Student: What is the target, and where does the binder sit on it?

Tutor: It is a bacterial DUF4145 domain-containing protein. The binder, a nanobody, is modelled against a mostly helical surface and an adjoining loop. Every structure and binding outcome here is a computed prediction, not a measurement.

Student: The target sequence is: MQGVMLGQLNTLKHDIENDLIFNLEKQTIGSVVADFLSLAKVSIEEKNKDVAAVLASAAIEDALKRYALLNGLEISEKKMDEVVNAIKSVGLLKGPQASLLSAYVKTRNKAFHAEWDNLETPEVKSLISFTEEFILKNLS

The starting nanobody is: QVQLQESGGGLVQPGGSLRLSCAASGTTEPPPIMGWYRQAPGKERELVASIDVYGETYYAESVEGRFTISRDNVKNTLYLQMNSLKPEDTAMYYCRDLWDDSWGQGTQVTVSS

Predicted complex (target, then binder):
């Protein structure tokens, strides 16, 4: 009786420790991306649309690459559209979020190619909002 | 390809109101972000208001408090309620899907006594 109870407690302890380690790793990934998004929001308030776009674009790129990696996808040296296609092809995203992902990557590509005249402040704010929702849903 | 059709423009006296509509077709999903632009004679087009799929809105300072943007995702229609209209609001108003870079043909708003 006592030996069986100790074995059950050790198994529970191991499960809790693994869950905690997994949650801390997931939290660390989210913290880095959250810092970029916080700076992007400050840049919007300071009317620096282009700086905000660069920061938000870095945030979504990092979030998508980390999401792909955590789900076992091969993304080494792949371009952003290849990462997006890999995520979609294995069914990791469904419904509206999958459709919106392609649109928001277009916004990131404008910033990546320095197409500042093709970027509006509301586009950048919308990219920030999408990235926050993506992180909450998929990396938290 | 998204197709956009504006309506609701016209001639109105200062202090009056108009409601613009923009019907979007050629898509089964709501556009991620849509906006209203305007172009007065001799001026460049300017963003007047926008609304995204999350309901976040933007207004140009010149129209804030007087204009209200909204969208109906079931009807795939964008609206602009324009109150307390001024002569400086006279312009051609355009609906735009910001991501697909699609524009409507425009609807004229003229505010004159």
């Amino acid at each position: 009786m006592q030996g069986v109870m100790l074995g059950q407690l050790n198994t529970l302890k191991h499960d809790i420790e693994n869950d905690l380690i997994f949650n801390l790793e997931k939290q660390t990934i989210g913290s880095v991306v959250a810092d970029f998004l916080s700076l992007a929001k400050v840049s919007i308030e300071e009317k620096n649309k282009d700086v905000a776009a660069v920061l938000a674009s870095a945030a979504i790129e990092d979030a998508l690459k980390r999401y792909a990696l955590l789900n076992g996808l091969e993304i080494s040296e792949k371009k952003m559209d290849e990462v997006v296609n890999a995520i979609k092809s294995v069914g990791l995203l469904k419904g509206p979020q999958a459709s919106l992902l392609s649109a928001y990557v277009k916004t990131r590509n404008k910033a990546f190619h320095a197409e500042w005249d093709n970027l509006e402040t509301p586009e950048v704010k919308s990219l920030i909002s999408f990235t926050e929702e993506f992180i909450l849903k998929n990396l938290s | 390809q998204v197709q956009l059709q504006e309506s609701g423009g016209g001639l109105v006296q200062p202090g009056g109101s108009l409601r613009l509509s923009c019907a979007a077709s050629g898509t089964t999903e709501p556009p991620p972000i849509m906006g209203w632009y305007r172009q007065a004679p001799g001026k460049e087009r300017e963003l007047v208001a926008s609304i995204d799929v999350y309901g976040e809105t933007y207004y140009a300072e010149s129209v804030e408090g007087r204009f209200t943007i909204s969208r109906d995702n079931v009807k795939n229609t964008l609206y602009l309620q324009m109150n307390s209209l001024k002569p400086e609001d006279t312009a051609m108003y355009y609906c735009r899907d910001l991501w697909d870079d699609s524009w409507g043909q425009g609807t004229q708003v003229t505010v004159s006594s």

Both are numbered sequentially, without an antibody scheme. In the binder's CDR2, D52 rests against target S126 and hydrogen-bonds to it. What does D52->E do?

Tutor: Predicted binding is far weaker, and the mutant has no reliable pose. Glutamate keeps the charge but adds a methylene, which probably pushes the carboxylate past its partner.

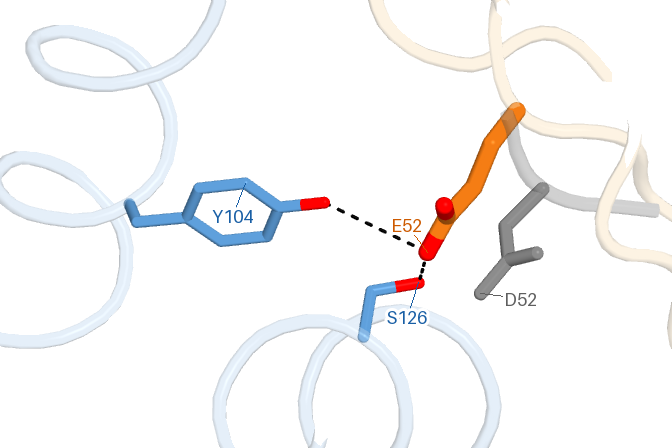
Binder D52->E near target Y104 and S126, with the old side chain gray, the new one orange and target residues blue. Here and below, any dashes link polar atoms that lie close in one sampled model; the text follows the consensus of the predictions, so the two can differ.

Student: What about D52->Y, at the same contact with target S126?

Tutor: This mutant is far inferior by the score and cannot be placed with confidence. A bulky ring may not fit where the short aspartate sits.

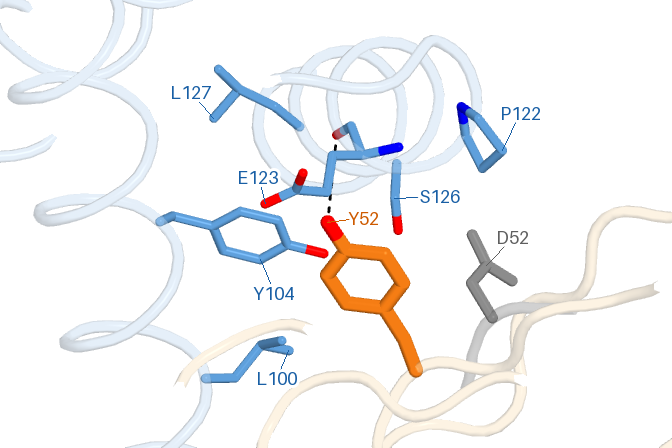
Binder D52->Y among target L100, Y104, P122 and S126.

Student: Binder Y54, also in CDR2, lies against target S129, F130 and E133, with a hydrogen bond to E133. How does Y54->F fare?

Tutor: Predicted binding is about the same, so the starting design remains the baseline. Phenylalanine loses target E133 but still meets S129 and F130, suggesting that the ring matters more than the hydroxyl here.

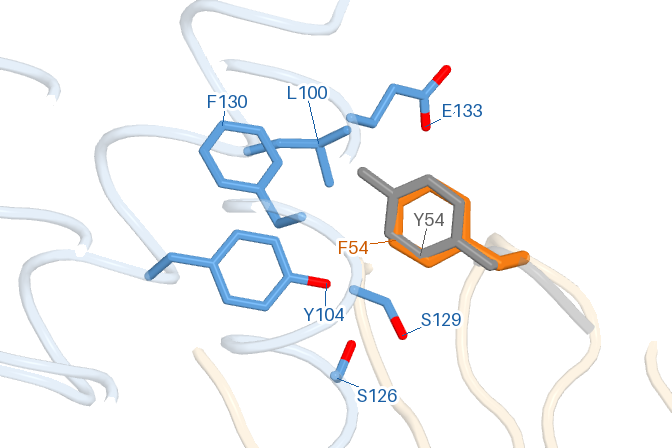
Binder Y54->F beside target S129, F130 and E133.

Student: And D52->L, putting a hydrocarbon in place of the partner of target S126?

Tutor: It is predicted to destabilize the complex greatly, and no dependable pose emerges. Leucine branches like aspartate, but its side chain cannot hydrogen-bond, a likely cost opposite a serine.

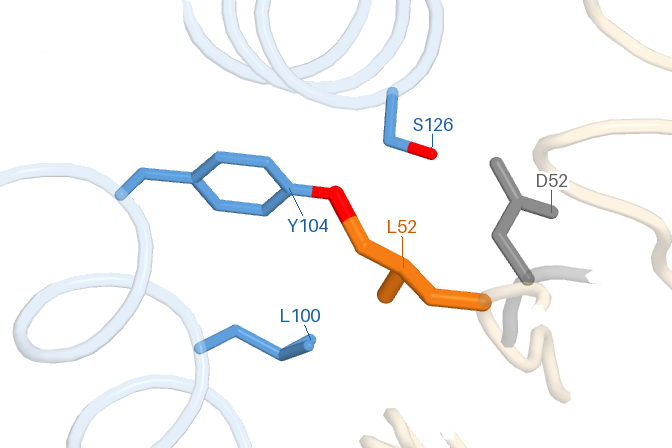
Binder D52->L near target L100, Y104 and S126.

Student: Binder E29, in CDR1, hydrogen-bonds to target S99, as binder D52 does to target S126. What if E29->Q and D52->N come together?

Tutor: The mutant is expected to be a much weaker binder, and its placement is uncertain. Both acids become neutral amides of similar shape. The other results at binder position 52 make D52->N the likelier cause, but the pair does not isolate it.

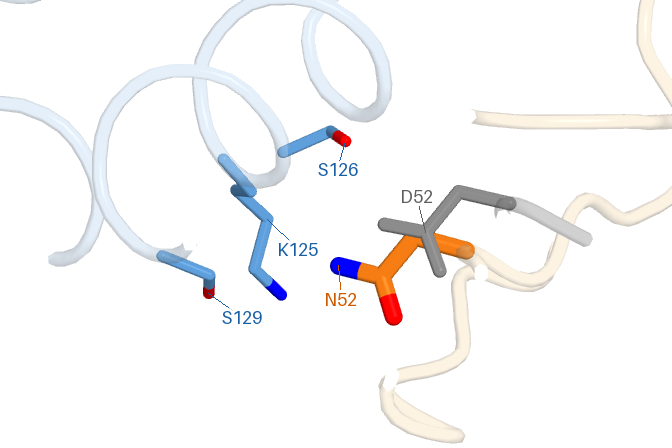
Binder D52->N near target K125, S126 and S129.

Student: In CDR3, binder R96 only grazes target E120. What happens with R96->H?

Tutor: It is predicted to weaken binding, leaving no trustworthy pose. Histidine is shorter and mostly neutral, so it may lose an attraction to the glutamate that works even without close contact.

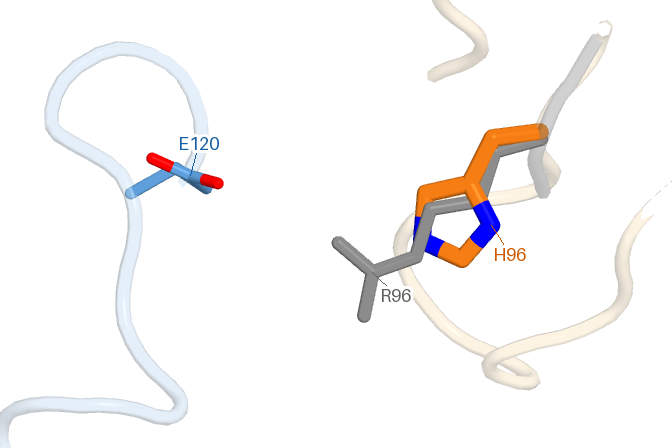
Binder R96->H, laid onto the baseline's pose, near target E120.

Student: What does E29->S do, given that residue's hydrogen bond to target S99?

Tutor: The mutant is level by the score, and the baseline stays. The serine makes no lasting contact, while the backbone of binder L98 gains a hydrogen bond to target K110. Either the old bond matters little or the new one offsets its loss.

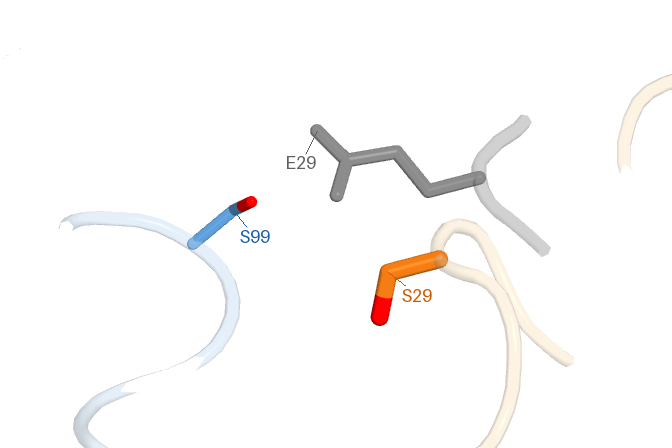
Binder E29->S near target S99.

Student: Binder P32, in CDR1, leans on target L100. How does P32->A compare?

Tutor: It is superior by the score and becomes the baseline. The alanine only brushes target S99 and F130, so its contacts do not explain the gain. Removing proline's backbone constraint may let the loop settle differently.

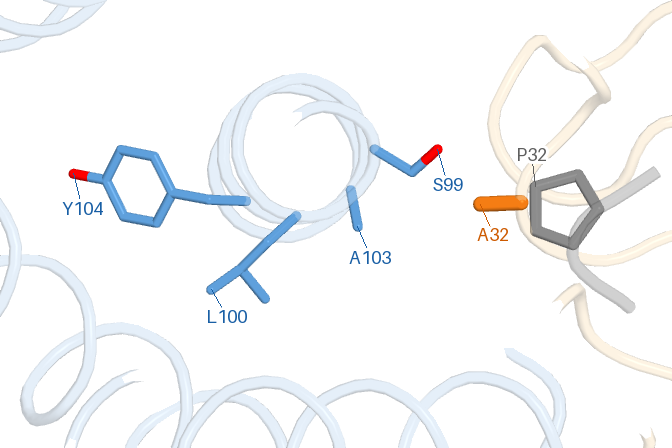
Binder P32->A near target S99, L100, A103 and Y104.

Student: On this baseline, binder Y54 rests on target F130. What does Y54->F do now?

Tutor: Predicted binding is much weaker, with no credible pose. The same substitution is neutral in the starting design, so its effect seems to depend on the background. The contacts do not show why, since there is no hydrogen bond to the target to lose.

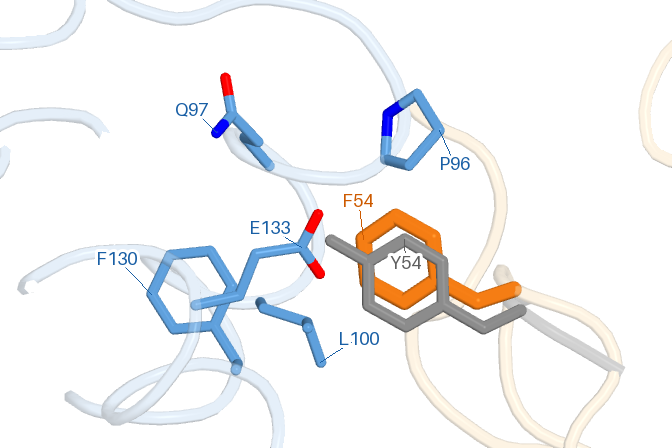
Binder Y54->F near target P96, L100, F130 and E133.

Student: Binder D100, in CDR3, makes marginal contact with target K106. What about D100->Y?

Tutor: That is predicted to destabilize the complex severely, and the pose becomes unreliable. Losing a negative charge near the lysine could contribute, as could the ring's bulk in this version of the loop.

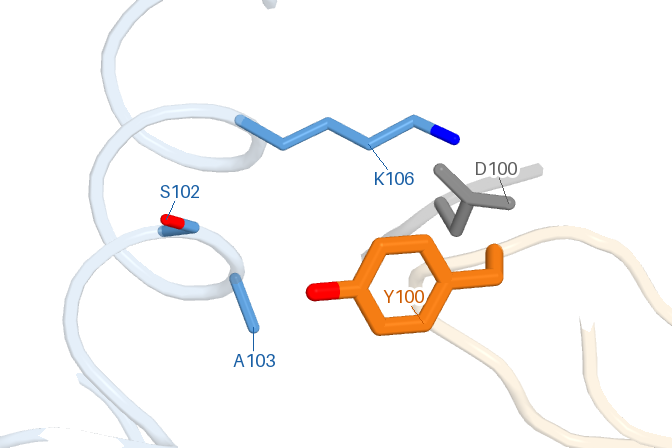
Binder D100->Y near target S102, A103 and K106.

Student: Binder D52 now touches target F130 as well as bonding to S126. How does D52->Y fare here?

Tutor: It is again far inferior by the score, without a convincing pose. The position appears to need a short acid in both backgrounds.

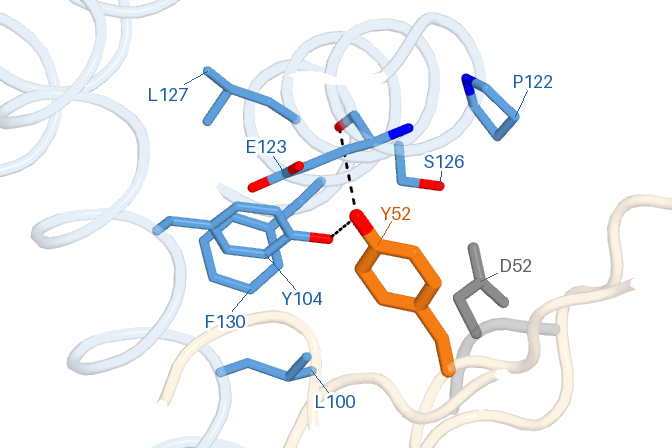
Binder D52->Y among target Y104, P122, S126 and F130.

Student: In CDR3, binder W99 lies against target A103 and F130, and its backbone hydrogen-bonds to target K106. What does W99->I do?

Tutor: It is predicted to strengthen binding greatly, and joins P32->A in the baseline. The isoleucine nestles against target A103, Y104, K106 and E123, with a backbone hydrogen bond to target K110. Binder A32 also gains contact with target Y104, and binder R96 a hydrogen bond to target N118. The smaller, branched hydrophobe probably lets the surrounding loops seat more closely.

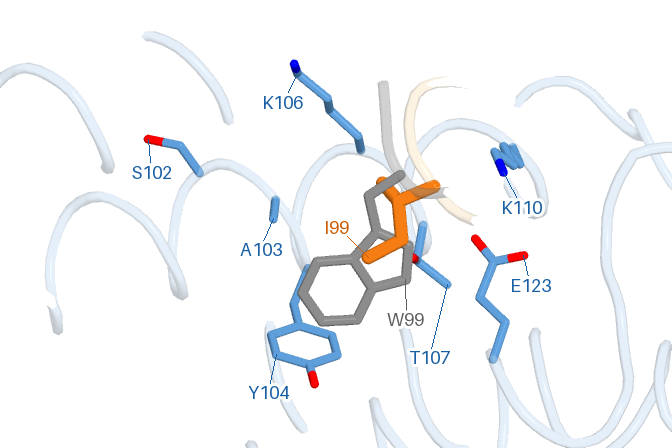
Binder W99->I among target A103, Y104, K106, K110 and E123.

Student: Next door, binder L98 contacts target E120 and bonds through its backbone to target K110. And L98->S?

Tutor: The mutant is expected to be a far weaker binder, and it finds no reliable position. Serine has the same backbone groups, so the likely loss is leucine's bulk, which may also hold that backbone in place.

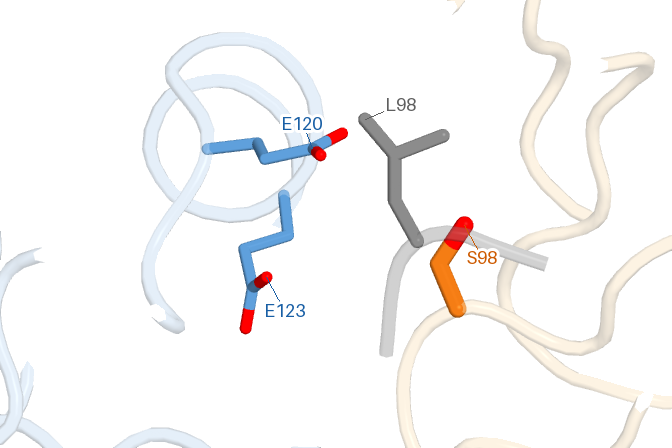
Binder L98->S near target E120 and E123.

Student: Binder D100 now forms a salt bridge with target K106, and binder D101 just reaches target N118. What about D100->Y with D101->W?

Tutor: Predicted binding is essentially unchanged, so neither is kept. The tyrosine lies on target A103 and K106, and the tryptophan on target N118. The K106 salt bridge goes, and binder R96 loses its hydrogen bond to target N118 and its salt bridge to target E120. New packing may balance the lost polar bonds. Since the baseline has also changed, D101->W cannot be credited with rescuing D100->Y.

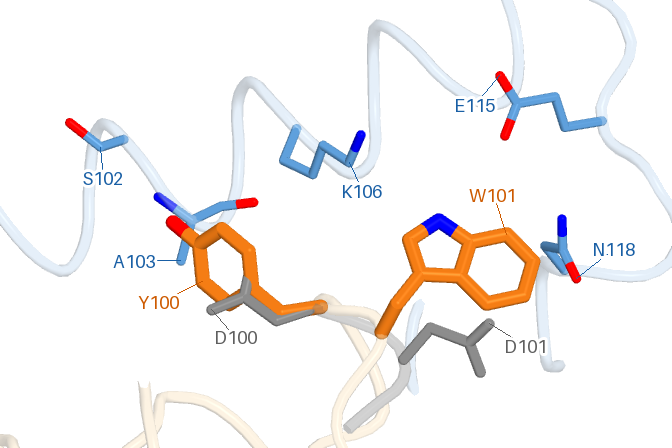
Binder D100->Y and D101->W near target A103, K106 and N118.

Student: Binder Y58, in CDR2, sits against target P122. What does Y58->F change?

Tutor: The two are comparable by the score, and tyrosine stays. Phenylalanine meets the same proline, so the ring probably supplies the contact.

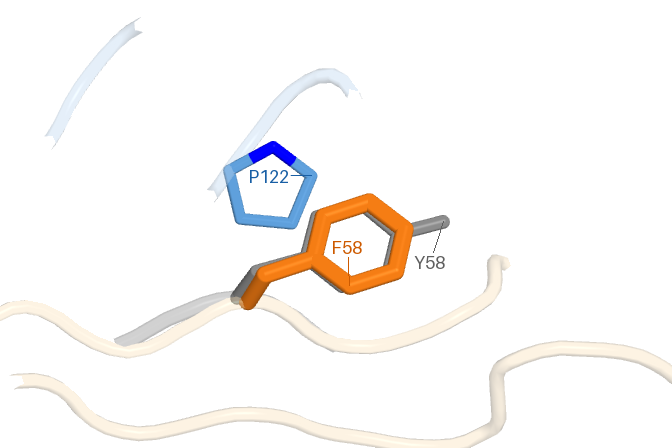
Binder Y58->F beside target P122.

Student: Binder E29 now rests on target S99, while binder Y54 touches target S129, F130 and E133, again hydrogen-bonding to E133. How does E29->F with Y54->F fare?

Tutor: The pair is predicted to stabilize the complex and becomes the baseline. Binder F29 spreads over target G95, P96 and S99, while binder F54 keeps target S129 and F130 but loses E133. Glycine and proline offer a good surface for a ring, so that is a plausible source of the gain, but neither substitution is tested alone on this background.

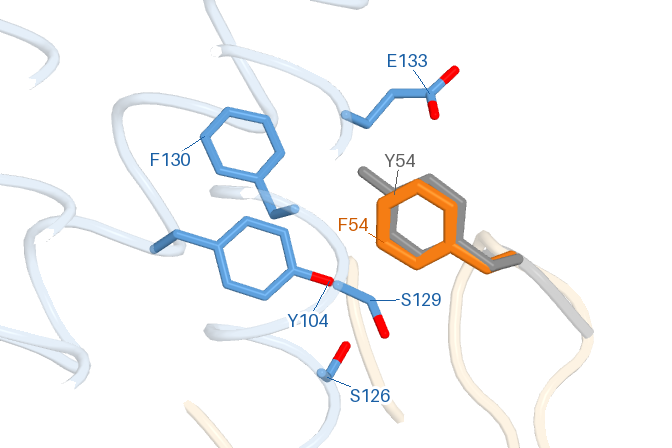
Binder Y54->F near target S126, S129, F130 and E133.

Student: Which design is best overall?

Tutor: The one carrying E29->F, P32->A, Y54->F and W99->I. Its predicted binding is far stronger than the starting design's, and its interface is modelled with confidence.

Its sequence is: QVQLQESGGGLVQPGGSLRLSCAASGTTFPPAIMGWYRQAPGKERELVASIDVFGETYYAESVEGRFTISRDNVKNTLYLQMNSLKPEDTAMYYCRDLIDDSWGQGTQVTVSS

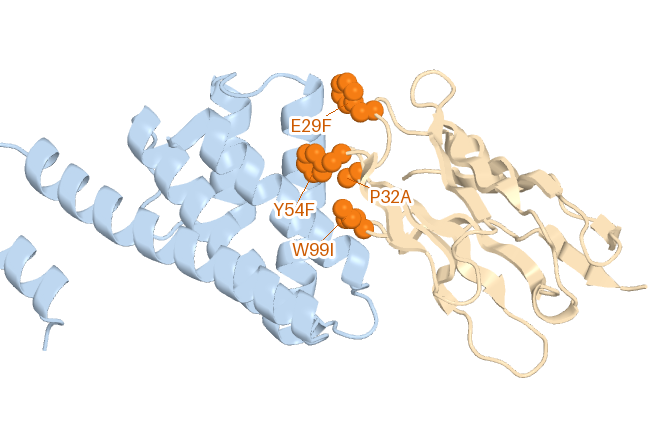
The whole final complex, with the target pale blue, the binder pale orange and side chains that differ from the start as orange spheres.

Student: So what does this target want from a binder?

Tutor: The predictions favor a few well-fitted polar contacts amid hydrophobic packing. The polar ones are binder D52, a short acid, at target S126, and binder R96, long and positive, at target N118 and E120. Binder D100 adds a salt bridge to target K106.

For packing, they favor leucine at binder position 98 and isoleucine over tryptophan at 99, both with backbones bonded to target K110, and alanine over proline at 32, beside target Y104. Rings at binder positions 54 and 58 cover target F130 and P122, and one at 29 may help near target P96. Binder I33, Y37, L47 and V53 also line the interface, but are never varied.

The predictions argue against lengthening binder D52 or making it hydrophobic, against histidine at 96, and against serine at 98. Y54->F and D100->Y call for caution, since their predicted effects vary with the rest of the binder.